# Shaping a minibinder against a YCII-related protein

The target is a bacterial YCII-related domain-containing protein.

Target sequence: MAQYLLKMIQPVGIVPSFEELAPVMQKLGALQQELASEGSWVFGGGLHQPDSATMVRPGDGSPLITDGPFAEGAEFVGGVTIIDVADLDAALRWAKRYVDVTGLATEVTPFLAGPPGA

The starting design is a helical minibinder of 73 residues.

Starting sequence: DERRERQREVVEILLEMFENRENPSIRHFLYYHFDDIREFLEEAAEDDGELNEDVEEIRRELQEVRDEMRRNQ

A model of the two together, with the target as the first chain:
């Protein structure tokens, strides 16, 4: 078993109406329930557009705080989901379901193995 | 017509969302879109009187979510 981070990739500056989002949110909720019923759902949630981001960087003497995202581009990570599944093939099968529901490109990255239980 | 069908579909989705409102993502969605949902409901009730009972239920539930989210912020 391994944990995978799924990132939903969204265009910057395009904010769908609630009417456009509602059916997508309904389908995402159902997908989350399927994952949870198999013990595979860990955490997930939507993220605001990058103009809501704040950077805290190393500074001389104290950290520096500036508005905006780490990098500016045409796309950003608009949502994340962490799943616990057997292997990459299993994670990709779930990611394909997320693509079908959202229409968004979904990046899959494995987490580094954690320490043994506490 | 297509507009009325869309309105009915969205009303049905909203009702289902309130059945699952303990999901934090659903609660934040409803809170974030509070004003837009209220405006939509006013239009839907004006356009299709058969939706009035569902619209009133959603209005009540939406206000409860907003109140709960404000107390916990």
């Amino acid at each position: 078993m391994a944990q995978y981070l799924l990132k939903m990739i969204q265009p910057v500056g395009i904010v769908p109406s609630f009417e456009e989002l509602a059916p997508v949110m309904q389908k995402l909720g159902a997908l989350q329930q399927e994952l949870a019923s198999e013990g595979s759902w860990v955490f997930g949630g939507g993220l605001h557009q990058p103009d809501s981001a704040t950077m805290v960087r190393p500074g001389d003497g104290s950290p520096l705080i500036t508005d905006g995202p780490f990098a500016e581009g045409a796309e950003f990570v608009g949502g994340v989901t962490i799943i616990d599944v057997a292997d990459l093939d299993a994670a990709l099968r779930w990611a394909k379901r997320y693509v079908d529901v959202t229409g968004l490109a979904t990046e899959v990255t494995p987490f580094l193995a954690g320490p043994p239980g506490a | 017509d297509e507009r009325r069908e869309r309105q009915r579909e969205v009303v049905e989705i909203l009702l289902e969302m309130f059945e699952n409102r303990e999901n934090p993502s659903i609660r934040h969605f409803l809170y974030y879109h509070f004003d837009d949902i209220r405006e939509f409901l006013e239009e839907a009730a004006e356009d299709d009187g058969e939706l009035n009972e569902d619209v009133e239920e959603i209005r009540r539930e939406l206000q409860e979510v907003r109140d709960e989210m404000r107390r916990n912020q």

The site lies along a helical stretch of the target, from F18 to Q32, with loop residue H48 nearby. Binder helices 1 and 2 face it. The structures and binding outcomes here are all predictions, with no measurements behind them. Each round changes the binder and is compared with the current lead, initially the starting design.

## 1. What does D36->L do?

Result: The change is predicted to impair binding, and is dropped.

Binder D36, on helix 2, rests against target F18. Leucine might seem a natural partner for that ring, but the variant has no reliable docked structure. The position may need some polar character.

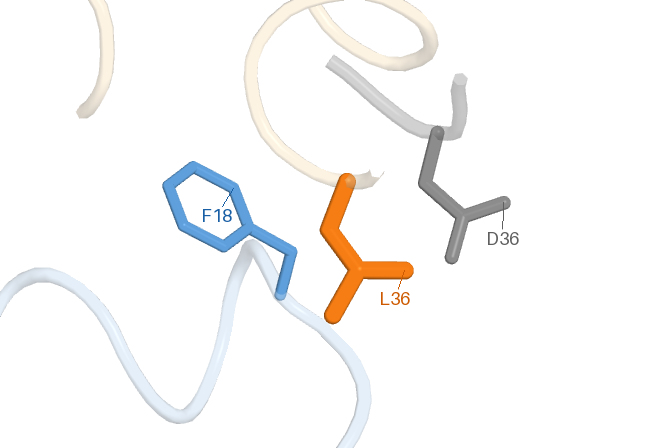
D36->L near target F18, with the old side chain gray, the new one orange and target residues blue. Dashes in these pictures mark polar contacts in a single prediction; the text goes by what most predictions agree on, which may be fewer bonds.

## 2. How do V10->L and S25->M fare?

Result: Predicted binding improves, making this the current lead.

On helix 1, leucine keeps valine's contact with target F18 and also reaches E19. On helix 2, serine only grazes the target, whereas methionine settles against target M25 and L28. Meanwhile, binder M17 loosens from target A22 and M25, and binder F40 from target E19. Longer hydrophobic side chains plausibly fill the interface better, though neither change can be credited alone.

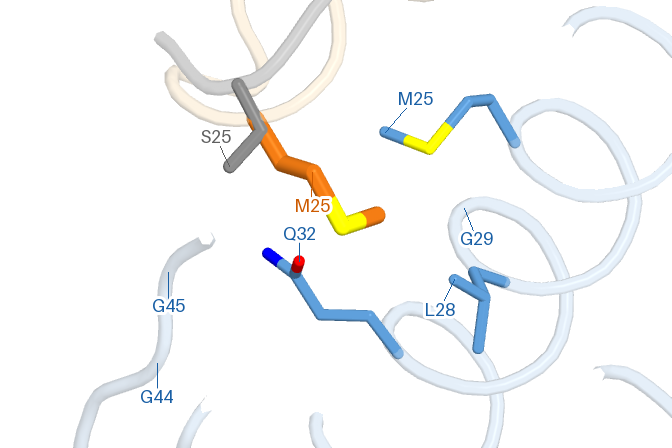
S25->M with target M25, L28, G29 and Q32.

## 3. What comes of D36->E, I37->S and F40->K?

Result: The trio is predicted to impair binding severely, and is discarded.

All three helix 2 positions touch target F18. E36 and K40 still do, and K40 forms a salt bridge with target E19, but S37 hardly reaches the ring. Lost hydrophobic cover on F18 probably outweighs the new charge pair.

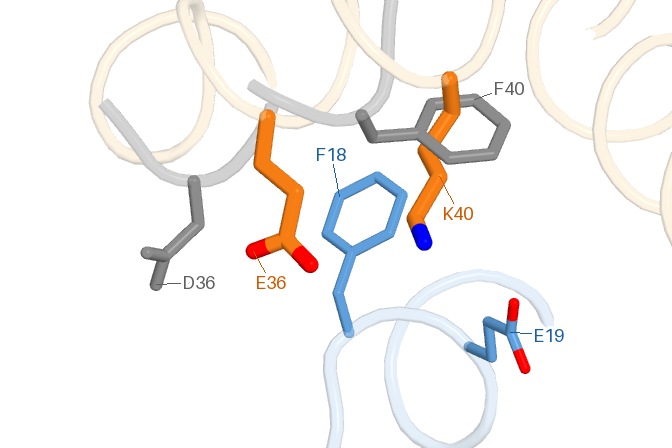
F40->K and D36->E with target F18 and E19.

## 4. What about M17->I, F29->I and F40->K?

Result: Predicted binding suffers heavily, so the lead stands.

Binder M17, on helix 1, has only glancing contacts, but F29, on helix 2, nestles among target F18, L21, A22 and M25. The variant loses this ring and that of F40, and cannot be placed with confidence. This round cannot separate the three effects.

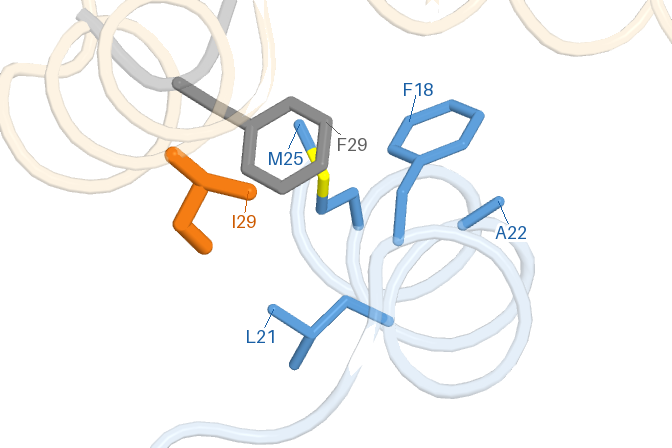
F29->I with target F18, L21, A22 and M25.

## 5. Where do N23->S and Y32->R take the design?

Result: Together they are predicted to impair binding, and neither is kept.

Binder loop residue N23 brushes target G29 and Q32, while serine brushes only Q32. On helix 2, Y32 has no stable contact in the lead, and arginine just skims target H48. Binder M17 even regains its packing, so the contacts offer no clear explanation.

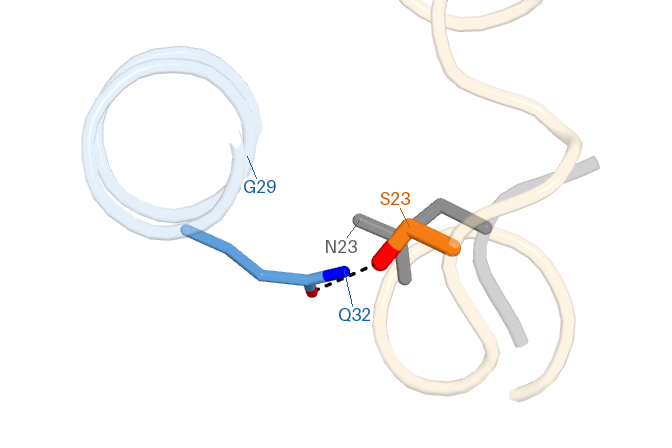
N23->S with target G29 and Q32.

## 6. What is the effect of F29->Y?

Result: The change is predicted to impair binding. F29 stays.

Tyrosine keeps the same hydrophobic neighbors and adds a hydrogen bond to the backbone of target F18. Stripping water from a hydroxyl in this oily patch may cost more than the bond returns.

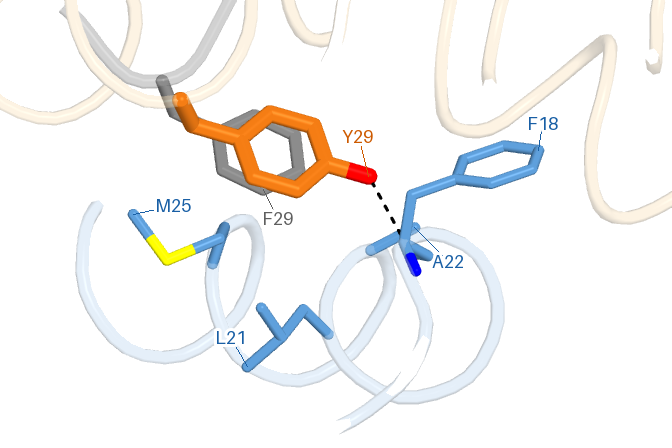
F29->Y with target F18, L21, A22 and M25.

## 7. How do L10->G, N23->R and F29->I play out?

Result: A large impairment in binding is predicted, and the set is dropped.

No dependable binding arrangement emerges. Glycine removes the side chain lying against target F18 and E19 and tends to destabilize helices. Arginine adds bulk and charge to the loop, and isoleucine replaces the ring at position 29. Any of these could contribute.

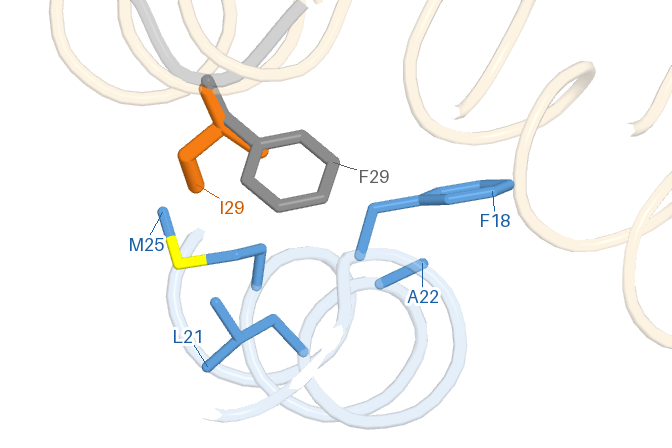
F29->I, with the variant overlaid on the earlier design's pose, beside target F18, L21, A22 and M25.

## 8. What happens with E16->D?

Result: This change is predicted to improve binding and joins the lead.

Binder E16, on helix 1, hydrogen-bonds to target Q26. Aspartate keeps the bond and also packs against Q26. The shorter, less flexible acid may hold its partner more snugly.

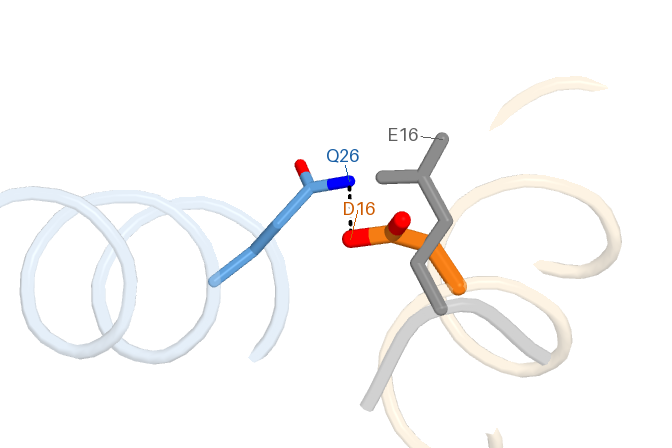
E16->D with target Q26.

## 9. What does F29->I do alone?

Result: It is predicted to impair binding sharply, and is discarded.

Again the binder finds no convincing placement. Isoleucine is hydrophobic, but its short, branched shape probably cannot span target F18, L21, A22 and M25 as a flat ring does. This change alone could account for rounds 4 and 7.

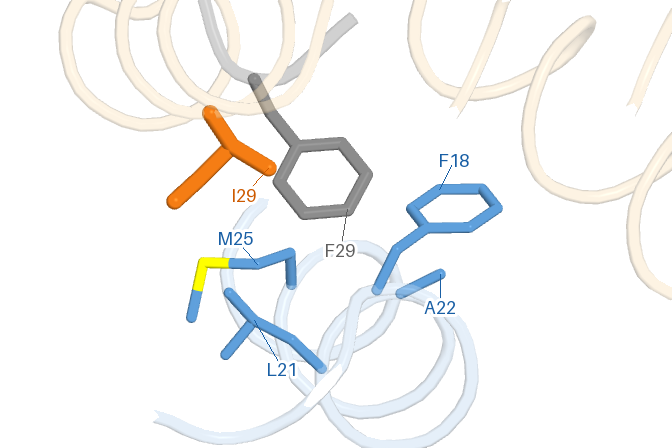
F29->I with target F18, L21, A22 and M25.

## 10. How does H33->Y compare?

Result: Predicted binding is about the same, so H33 remains.

The histidine, on helix 2, lies against target F18. Tyrosine also reaches target S17 and L21 and hydrogen-bonds to the backbone of P16. Why these additions bring no benefit is unclear.

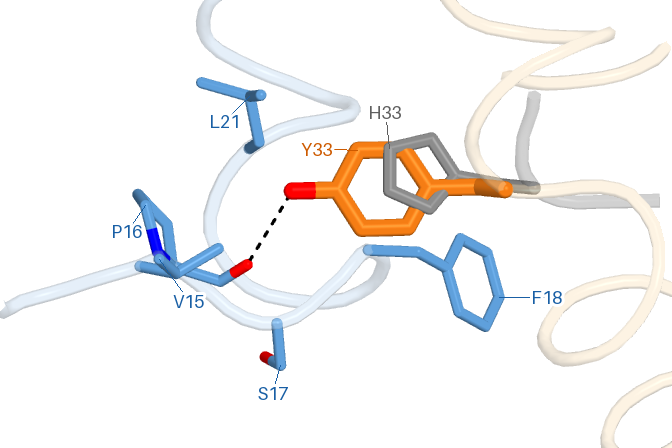
H33->Y with target P16, S17, F18 and L21.

## 11. What follows from M17->L, H33->Y and D36->E?

Result: The combination leaves predicted binding essentially unchanged, and is not adopted.

Leucine turns methionine's light touch into packing against target A22, M25 and Q26. Y33 repeats its contacts from round 10, and E36 stays against target F18. More contact again brings no net gain.

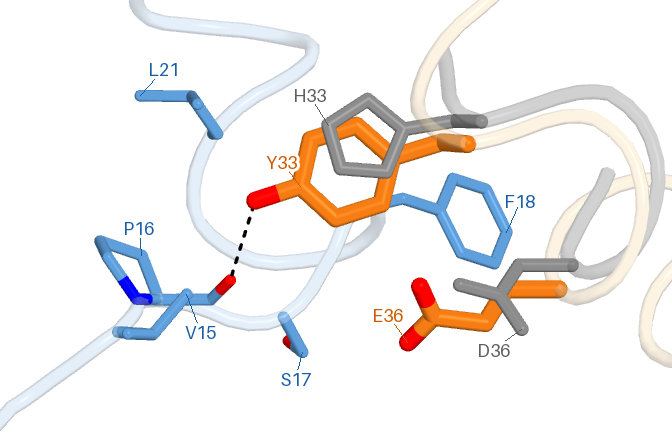
H33->Y and D36->E with target P16, S17, F18 and L21.

## 12. And R6->E, M17->L and D36->E?

Result: These are predicted to improve binding, and all three enter the lead.

Binder L17 and E36 sit as they did in round 11. Position 6, on helix 1, has no lasting target contact before or after, but binder R3 gains a salt bridge with target E19. Reversing the nearby charge may help position R3. However, this variant also differs from round 11 by keeping H33, so no single change earns the credit.

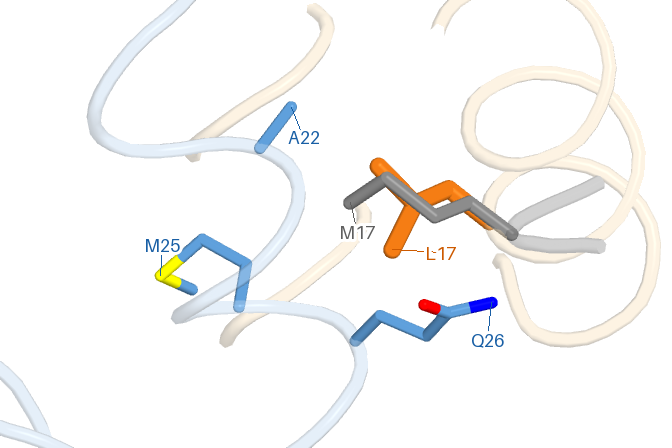
M17->L with target A22, M25 and Q26.

## 13. What does R59->Q bring?

Result: Binding is predicted to hold steady, and the lead keeps R59.

Neither side chain at this helix 3 position engages the target, which probably explains why losing the charge matters little.

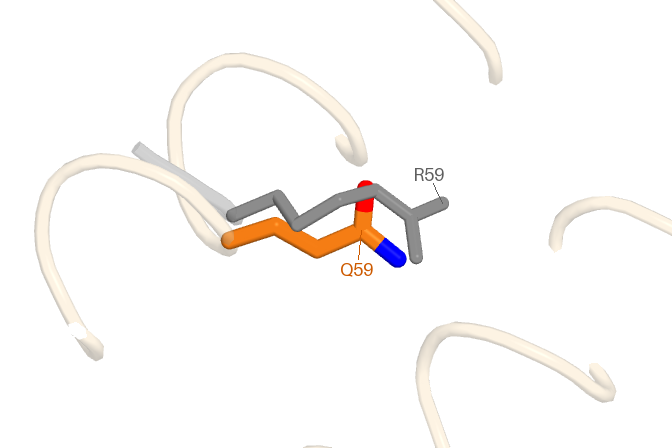
R59->Q, with no target residue close enough to draw.

## 14. How does the design take E12->A?

Result: Predicted binding barely moves, so E12 stays.

Although helix 1 forms part of the interface, position 12 makes no consistent target contact as either glutamate or alanine.

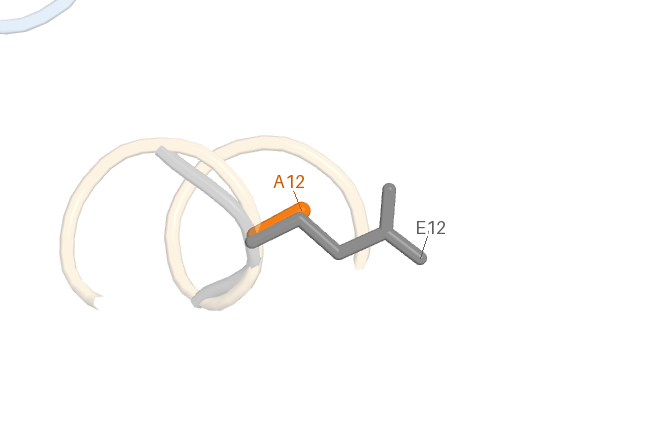
E12->A, with no target residue in range.

## 15. What happens with I37->K?

Result: The change is predicted to impair binding greatly, and is dropped.

Lysine still touches target F18, as isoleucine does, but it brings a charge to a hydrophobic cluster. Together with the serine in round 3, this suggests that binder position 37 needs a nonpolar side chain.

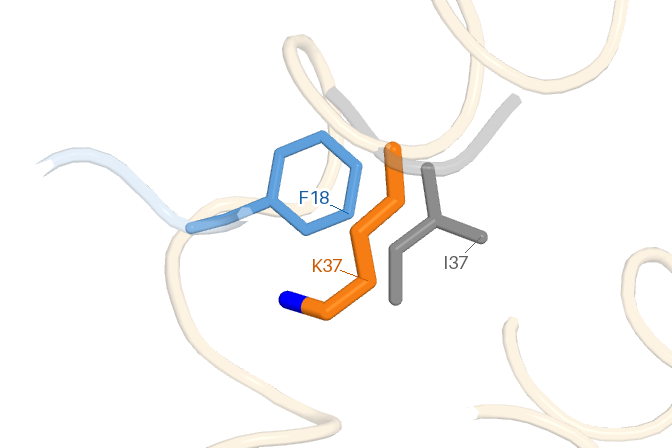
I37->K with target F18.

## 16. What do A45->L, E46->A and N52->A do?

Result: No real difference in binding is predicted, and none is carried forward.

Binder positions 45 and 46, on helix 2, and 52, on helix 3, have no sustained target contact. Their more hydrophobic replacements gain none.

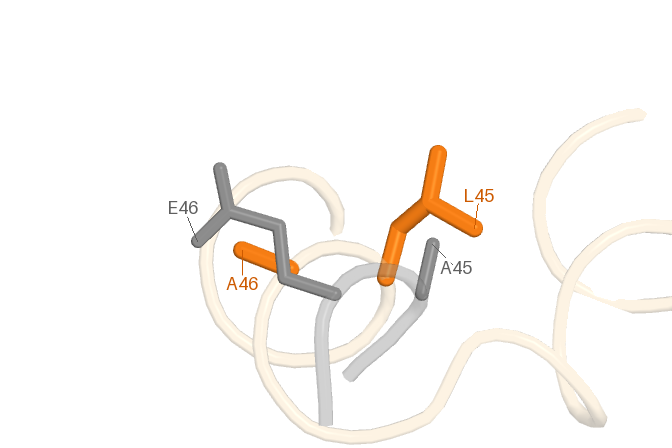
A45->L and E46->A, with no target residue near enough to show.

## 17. How does I26->Y fare?

Result: Predicted binding stays level, and the lead keeps I26.

The isoleucine, on helix 2, only grazes target G29. Tyrosine packs against target Q26 and G29 and hydrogen-bonds to the Q26 backbone. However, binder L17 loses its packing on target A22 and M25, so gain and loss may cancel.

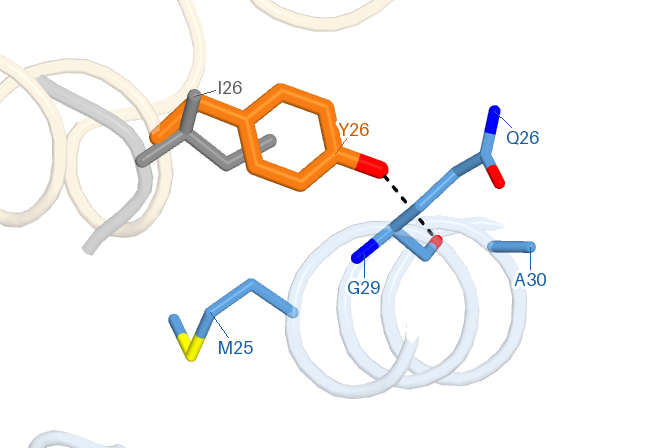
I26->Y with target M25, Q26, G29 and A30.

## What does this target want from a binder?

The best design comes from round 12 and carries R6->E, V10->L, E16->D, M17->L, S25->M and D36->E. Its interface is modelled with confidence, and it is predicted to bind far better than the starting design.

Final sequence: DERREEQRELVEILLDLFENRENPMIRHFLYYHFDEIREFLEEAAEDDGELNEDVEEIRRELQEVRDEMRRNQ

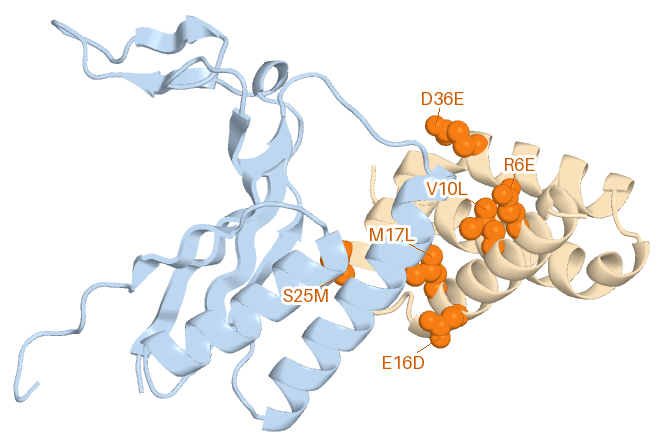
The final complex, with the target pale blue, the binder pale orange and side chains that differ from the start as orange spheres.

The predictions favor a largely hydrophobic cradle around target F18, built from binder L10, L14, I37 and F40 and completed by H33 and E36. Along the target helix, they favor phenylalanine at binder position 29, against target L21, A22 and M25. Aliphatic binder residues extend the surface: I13 meets target A22, P23 and Q26, L17 meets A22, M25 and Q26, and binder M25 meets target M25 and L28.

Polar pairs finish the interface. A short acid at binder position 16 suits target Q26, binder R3 pairs with target E19, and binder N23 hydrogen-bonds to target Q32.

The predictions argue against isoleucine or tyrosine at binder position 29, lysine and probably serine at 37, and leucine in place of the acid at 36. Tyrosine at 26 or 33 adds contacts without improving predicted binding, and changes confined to positions away from the interface make little difference.